The target is a polymerase beta nucleotidyltransferase domain-containing protein from the Terrabacteria group: MKNIETIALEVINEYPIKRAAFFGSAARGDMTATSDIDMLVEFLPDTRGILFFSLQIDLEEAFNRTVDLITFDALQHEAKEQFKKNVRQDVRIIYEREN

The starting binder is a nanobody: EVQLVESGGGLVQAGGSLRLSCAASGFSIEDLNAYWYRQAPGKEREWVAAINDDGYALYADSVKGRFTISRDNSKNTVYLQMNSLKPEDTAVYYCNVRNLGPHPDRINYWGQGTQVTVSS

Structure prediction before any mutation:
Amino acid sequence: MKNIETIALEVINEYPIKRAAFFGSAARGDMTATSDIDMLVEFLPDTRGILFFSLQIDLEEAFNRTVDLITFDALQHEAKEQFKKNVRQDVRIIYEREN
Amino acid sequence: EVQLVESGGGLVQAGGSLRLSCAASGFSIEDLNAYWYRQAPGKEREWVAAINDDGYALYADSVKGRFTISRDNSKNTVYLQMNSLKPEDTAVYYCNVRNLGPHPDRINYWGQGTQVTVSS
Repeated sequence: MKNIETIALEVINEYPIKRAAFFGSAARGDMTATSDIDMLVEFLPDTRGILFFSLQIDLEEAFNRTVDLITFDALQHEAKEQFKKNVRQDVRIIYEREN
Repeated sequence: EVQLVESGGGLVQAGGSLRLSCAASGFSIEDLNAYWYRQAPGKEREWVAAINDDGYALYADSVKGRFTISRDNSKNTVYLQMNSLKPEDTAVYYCNVRNLGPHPDRINYWGQGTQVTVSS
């Protein structure tokens, strides 16, 4: 199976990302051939919201799969505690910018 | 009942046009991103076009200048206008809608697809 971490990092390096992670099956390493790729991102401050939409598309083109992209901030504000708990159980950081 | 239904597919000669519709019921598309994908026989599904809640559109290189994605929130429908069709555009076309940024509930709905066949 092609290394999804390498693919993700190639796309992420083109964006003002502070950190990125996989969650769900991508984080656990138990993806199927048809699984969505579940990702969390945090942008640097003052980043335009349109870049979230663009990043999602670029990731989907790079993976040739649907990407379920959410932000760390959205996860923190999530009202459904079980969803929040499930996501946090299986988070694997793949990128974090220094300072 | 939540449904997302594509229509407007069919058989068309190369150089022709089709307009696909993706009608949502049981929920509103107003604050969602919308996407078109396609899958040709024996190939992996590929992204075609996307439009955000503000109407900003993005296209795959293979369809730029030929396809236009649009939305009409008052009709709860997403469209794909396909012009200058080529045999390579032959595929099942799928509509997908998903949440924007911060979301209390995750939305990710797919239609069942509509067949587009372009003959030479």

The site combines helical target residues, including I50, F53, I57, E60 and F83, with a strand running from V67 to I70 and nearby loops. Each chain is numbered sequentially, without an antibody scheme. All structures here are models, and binding effects are predicted by scoring their interfaces, not measured. Each variant is built on and compared with the template, the best design so far.

## Variant 1: Y35G/Y56L

Y35G strips a side chain from CDR1, and Y56L trades an aromatic for an aliphatic one in CDR2. The starting template has no reliable pose, so neither tyrosine has assignable contacts. The predicted effect is negative. The variant cannot be placed confidently either, leaving no structural explanation.

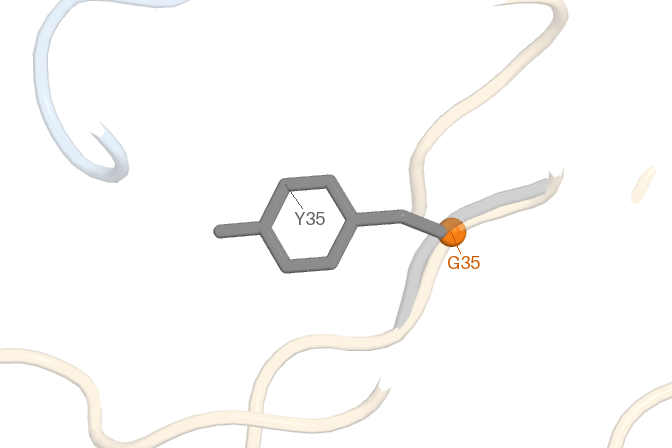
Y35G, superposed with no target residue near enough to draw, in the close-up colours of gray for old side chains, orange for new and blue for the target. Only one of the repeated predictions is pictured each time, with dashes for its possible hydrogen bonds; some don't hold up in repeat predictions, and the text doesn't count them.

## Variant 2: Y35R/Y56F/L58D/D105R

Y35R/Y56F/L58D/D105R alters charge in all three CDRs, at residues whose partners are still unknown. By the score, it is inferior. Its docking remains uncertain, and the four edits cannot be separated.

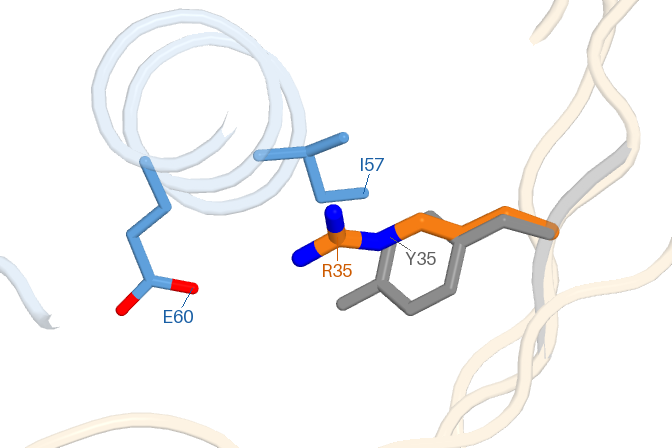
Y35R in superposition, with target I57 and E60.

## Variant 3: Y35F/R98Y

Y35F removes a hydroxyl, while R98Y replaces a CDR3 charge with a ring; neither old residue has defined contacts. The pair is inferior by the score, and again no dependable pose emerges.

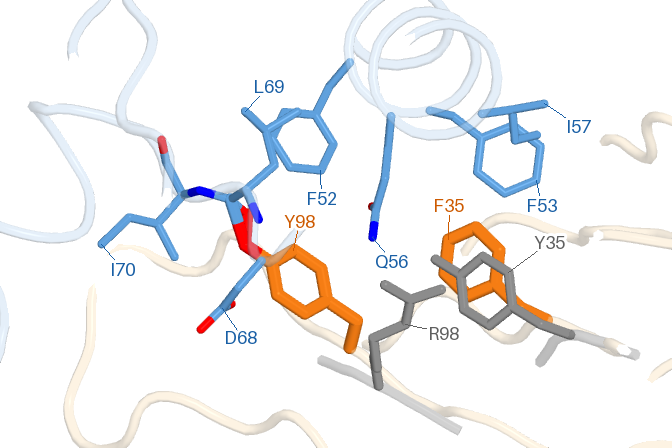
R98Y and Y35F, with target residues including F53, Q56, I57 and D68.

## Variant 4: N33G/R98Y

N33G/R98Y combines the same CDR3 tyrosine with a glycine in CDR1, still on the unplaced template. The predicted effect is negative, and the binder stays unplaced. R98Y has now appeared in two setbacks, though never alone.

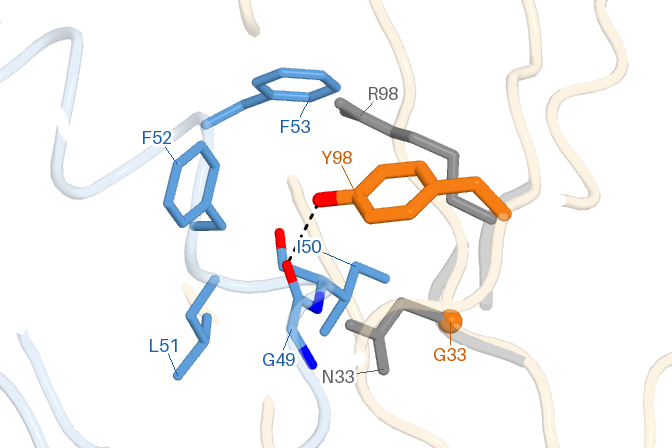
R98Y and N33G in superposition, with target G49 through F53.

## Variant 5: Y35R/P102L

Y35R/P102L puts a cation in CDR1 and a leucine in CDR3, replacing residues with no known partners. This variant is far superior by the score and becomes the template.

A convincing pose now appears. Binder R35 forms a salt bridge with target E60, hydrogen-bonds to Q56 and lies against I57. Binder L102 nestles among target F23, D68, I70 and F83, and makes a main-chain hydrogen bond with L69. Leucine offers both a hydrophobic side chain and the backbone NH that proline lacks, so it plausibly anchors the loop. Y35R did not rescue variant 2, but different edits accompanied it there, so the credit here stays shared.

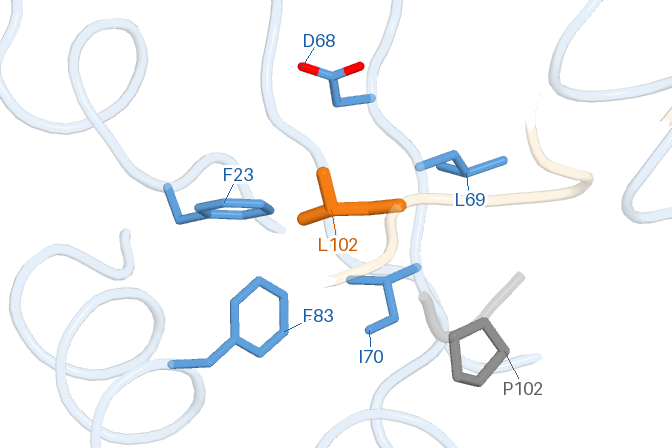
P102L in superposition, with target F23, D68, L69, I70 and F83.

## Variant 6: E30I/Y56E

E30I changes a CDR1 residue with no persistent target contact, and Y56E replaces a ring resting on target I50. The predicted effect is neutral, so the template stands. Binder I30 finds no partner, E56 still meets target I50, and binder R35 and A50 lose contact with target I57. The ring at 56 appears dispensable.

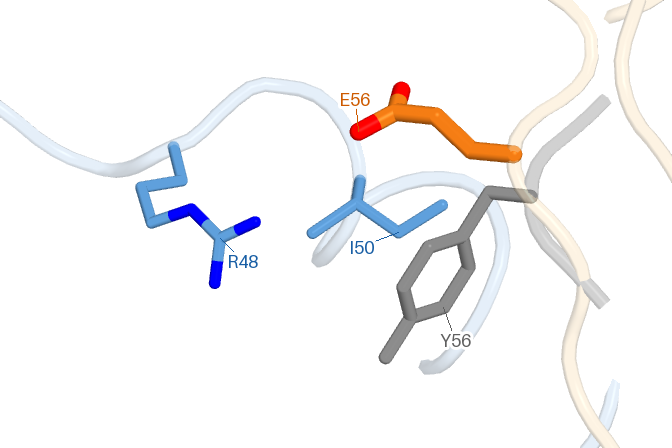
Y56E, with target R48 and I50.

## Variant 7: R98G/D105W

R98G/D105W removes two CDR3 charges. Binder R98 bridges to target E60 and D68 and hydrogen-bonds to the V67 backbone, while binder D105 pairs with target K80. The predicted effect is strongly negative. The pose becomes unreliable, probably because neither replacement can supply those salt bridges.

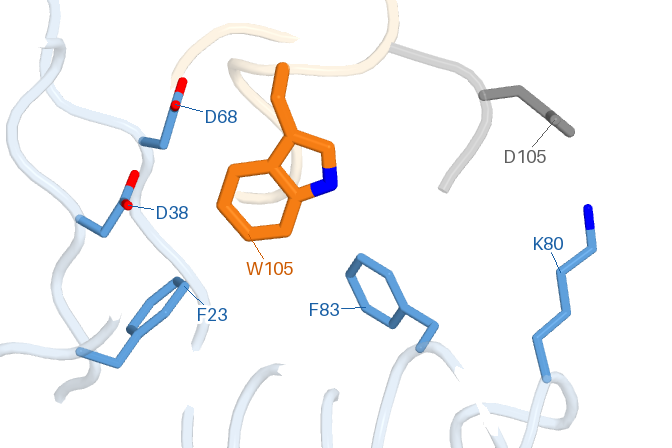
D105W overlaid on the template pose, with target residues including D68, K80 and F83.

## Variant 8: R35Y/L100H

R35Y gives up the arginine that engages target Q56, I57 and E60. L100H changes a CDR3 residue that only grazes target F52 and Q56. By the score, the variant is far inferior. It has no trustworthy pose, and losing the E60 salt bridge is the likelier cause, given how little L100 touches.

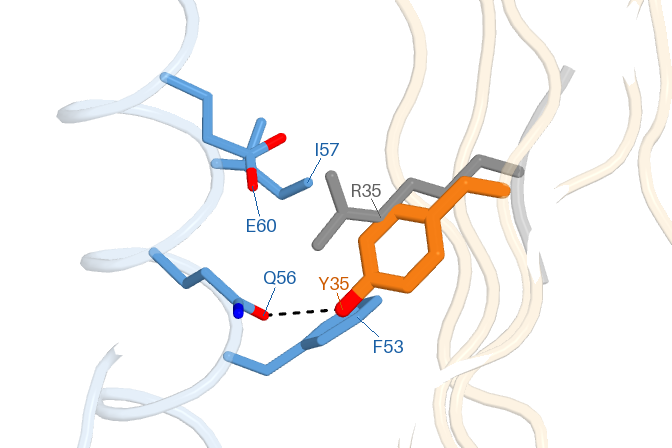
R35Y, with target F53, Q56, I57 and E60.

## Variant 9: Y56E/L100H/G101P/N108D

In Y56E/L100H/G101P/N108D, the old tyrosine rests on target I50, and the three CDR3 residues make only glancing contacts: L100 with target F52 and Q56, G101 with those and L69, and N108 with T66. The predicted effect is positive, and all four edits enter the template.

Binder P101 now sits against target D68 and I70, and E56 keeps target I50, while H100 and D108 have no lasting partners. Binder L58 gains target I50, and L102 gains A74 but leaves F23. Hydrogen bonds from binder R35 to target Q56 and binder E44 to target N64 disappear. Proline may stiffen the loop while adding contact surface, although no edit is isolated. L100H is evidently tolerable here.

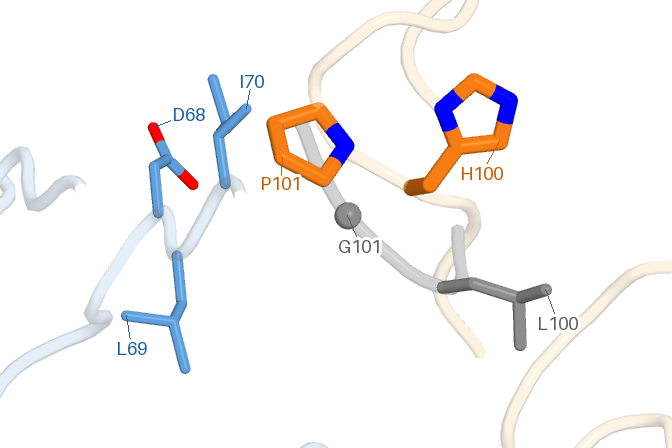
G101P and L100H in superposition, with target D68, L69 and I70.

## Variant 10: R35Y/R106K

R35Y again replaces the arginine touching target I57 and E60, and R106K shortens a CDR3 cation paired with target D68. The result is inferior by the score. Binder Y35 contacts target F53 and I57 and hydrogen-bonds to Q56, while binder K106 bridges to both D36 and D68. Binder A50 loses target I57. Since 106 keeps its charge pairing, the new aromatic contacts probably fail to repay the lost E60 bridge.

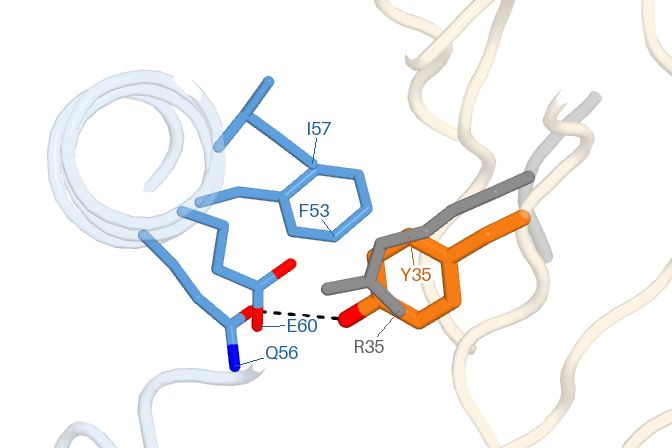
R35Y, shown with target F53, Q56, I57 and E60.

## Variant 11: N33A/R35P/E56L/L102N

N33A/R35P/E56L/L102N edits four contact residues. N33 touches target F53, R35 meets I57 and E60, E56 meets I50, and L102 lies among I70, A74, A79 and F83. The predicted effect is sharply negative, and the docking loses definition. Proline cannot form the salt bridge and asparagine suits a nonpolar pocket poorly, so either could be responsible.

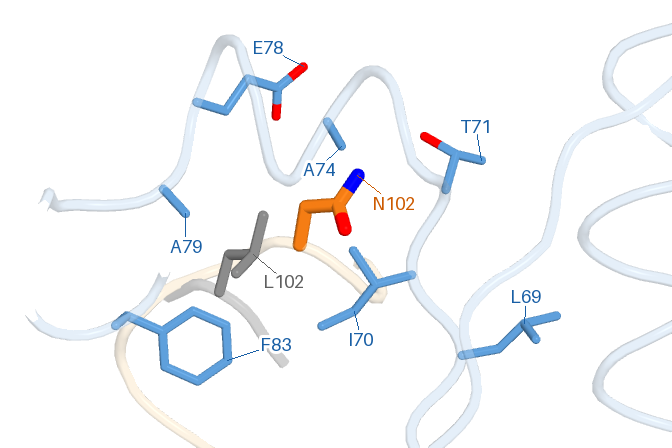
L102N overlaid on the template pose, with target residues including I70, A74, A79 and F83.

## Variant 12: N33F/A50Y/N52L/E56D

N33F/A50Y/N52L/E56D reworks the surface facing the target helix. Binder N33, A50 and N52 all touch target F53, with A50 also reaching I57, and binder E56 touches target I50. The score rates this variant far inferior. No firm pose remains. Two new rings may overcrowd a face that already fits closely with small residues.

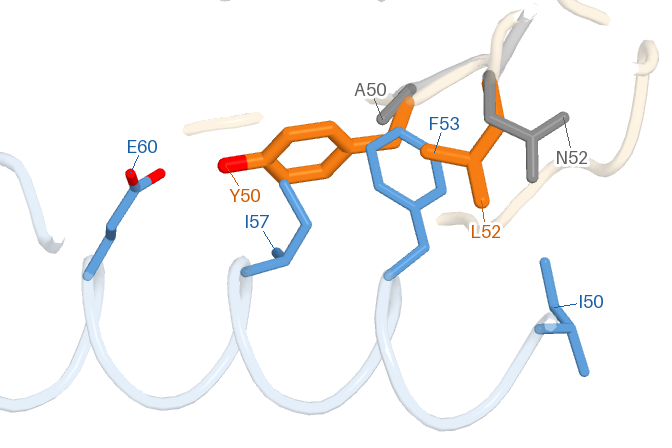
A50Y and N52L overlaid on the template pose, with target I50, F53, I57 and E60.

## Variant 13: R35K/N52D/R98G/L102D

R35K/N52D/R98G/L102D changes both arginines paired with target E60, the asparagine on target F53, and the leucine in the pocket by target I70 and F83. The predicted effect is strongly negative, with no credible pose. Removing one cation and placing carboxylates against two hydrophobic patches could each be costly, so this says little about lysine at 35.

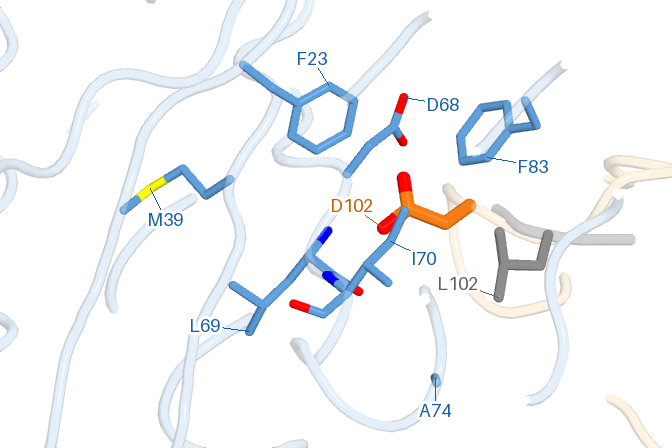
L102D overlaid on the template pose, with target residues including D68, I70, A74 and F83.

## Variant 14: R35T/L58F

R35T shortens the residue reaching target I57 and E60, while L58F enlarges a CDR2 leucine lying across target I50, F53 and S54. The pair is far inferior by the score, and the binder can no longer be placed reliably. Threonine cannot replace the salt bridge, and phenylalanine may be too bulky.

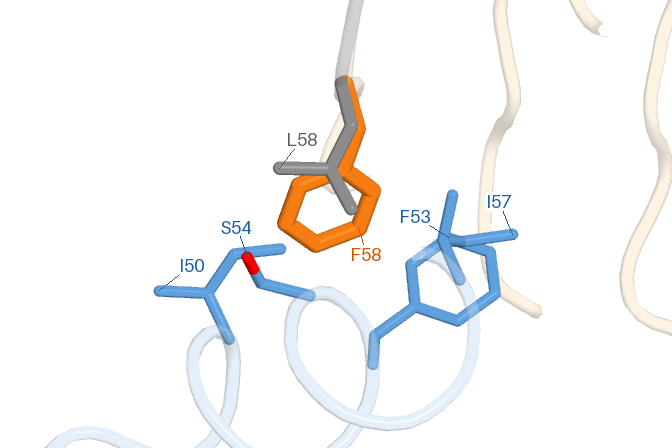
L58F overlaid on the template pose, with target I50, F53, S54 and I57.

## Variant 15: E30I/H103A

E30I/H103A alters CDR1 and CDR3 residues that have no consistent target contact. The variant is superior by the score, and both edits are carried forward. Neither new residue engages the target steadily, so contacts do not explain the gain. An effect on loop conformation is possible.

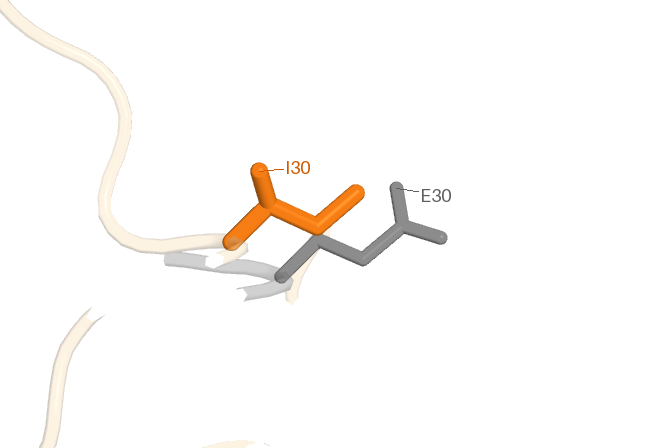
E30I, with no target residue near enough to draw.

## Variant 16: L58M/R98M

L58M replaces the leucine on target I50, F53 and S54, and R98M replaces the arginine that pairs with target E60 and leans on T66. The predicted effect is large and negative. Binder M58 exchanges target I50 for I57, while M98 merely brushes target E60, T66 and D68. Methionine has much of arginine's reach without its charge, which suggests that charge matters here, though the shift at 58 may contribute.

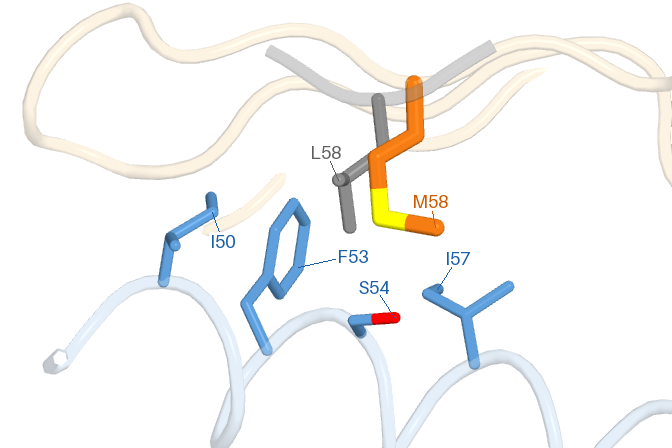
L58M, with target I50, F53, S54 and I57.

## Variant 17: N52S/R106Q

N52S trims a residue touching target F53, and R106Q neutralizes the arginine now bridging target D36 and D68. By the score, this is inferior. Binder S52 retains F53, but Q106 has no stable partner. Binder R35 regains its hydrogen bond to target Q56, and R98 leaves T66. The missing aspartate bridges are the most likely cost.

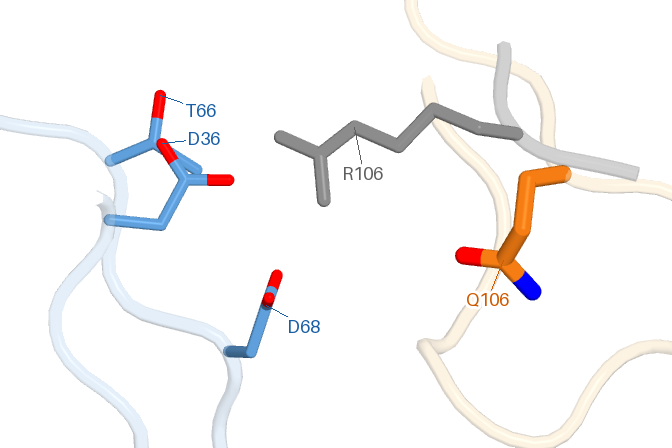
R106Q, with target D36, T66 and D68.

## Variant 18: L58V/R106L

L58V shortens the leucine on target I50, F53 and S54, while R106L removes the cation serving target D36 and D68. The predicted effect is strongly negative. Binder V58 keeps target F53 and S54 but trades I50 for I57, and L106 makes no sustained contact. The penalty exceeds that of variant 17, perhaps because the helix packing changes on top of the lost bridges.

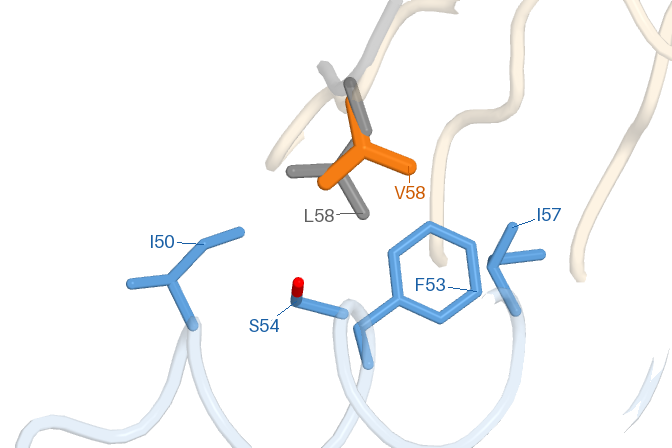
L58V, with target I50, F53, S54 and I57.

## What the target wants

The best design overall is variant 15, which carries E30I/Y35R/Y56E/L100H/G101P/P102L/H103A/N108D. It has a confidently modelled interface and is far superior to the start by the score.

Its sequence is: EVQLVESGGGLVQAGGSLRLSCAASGFSIIDLNARWYRQAPGKEREWVAAINDDGEALYADSVKGRFTISRDNSKNTVYLQMNSLKPEDTAVYYCNVRNHPLAPDRIDYWGQGTQVTVSS

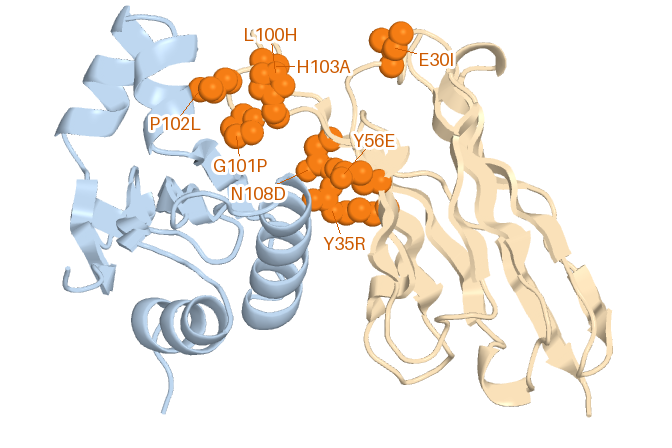
The final complex, with the target pale blue, the binder pale orange and side chains that differ from the start as orange spheres.

The predictions favor positive charge facing the target's acidic residues: binder R35 and R98 for E60, and binder R106 for D36 and D68. Lysine can make the bridges at 106, but is not shown to be equivalent. They also favor a hydrophobic CDR3 anchor, with L102 among target I70, A74, A79 and F83, and P101 beside it on target D68 and I70.

Against the helix, the favored surface is compact. Binder N33, A50 and N52 surround target F53, L58 spans target I50, F53 and S54, and framework W47 covers target I57 and E61. Binder position 56 accepts either tyrosine or glutamate.

The models argue against neutralizing the three arginines, making 102 polar, adding bulk around target F53 or replacing L58. Because every variant combines edits, these preferences are inferences, best supported where the same loss recurs, as it does with the salt bridges.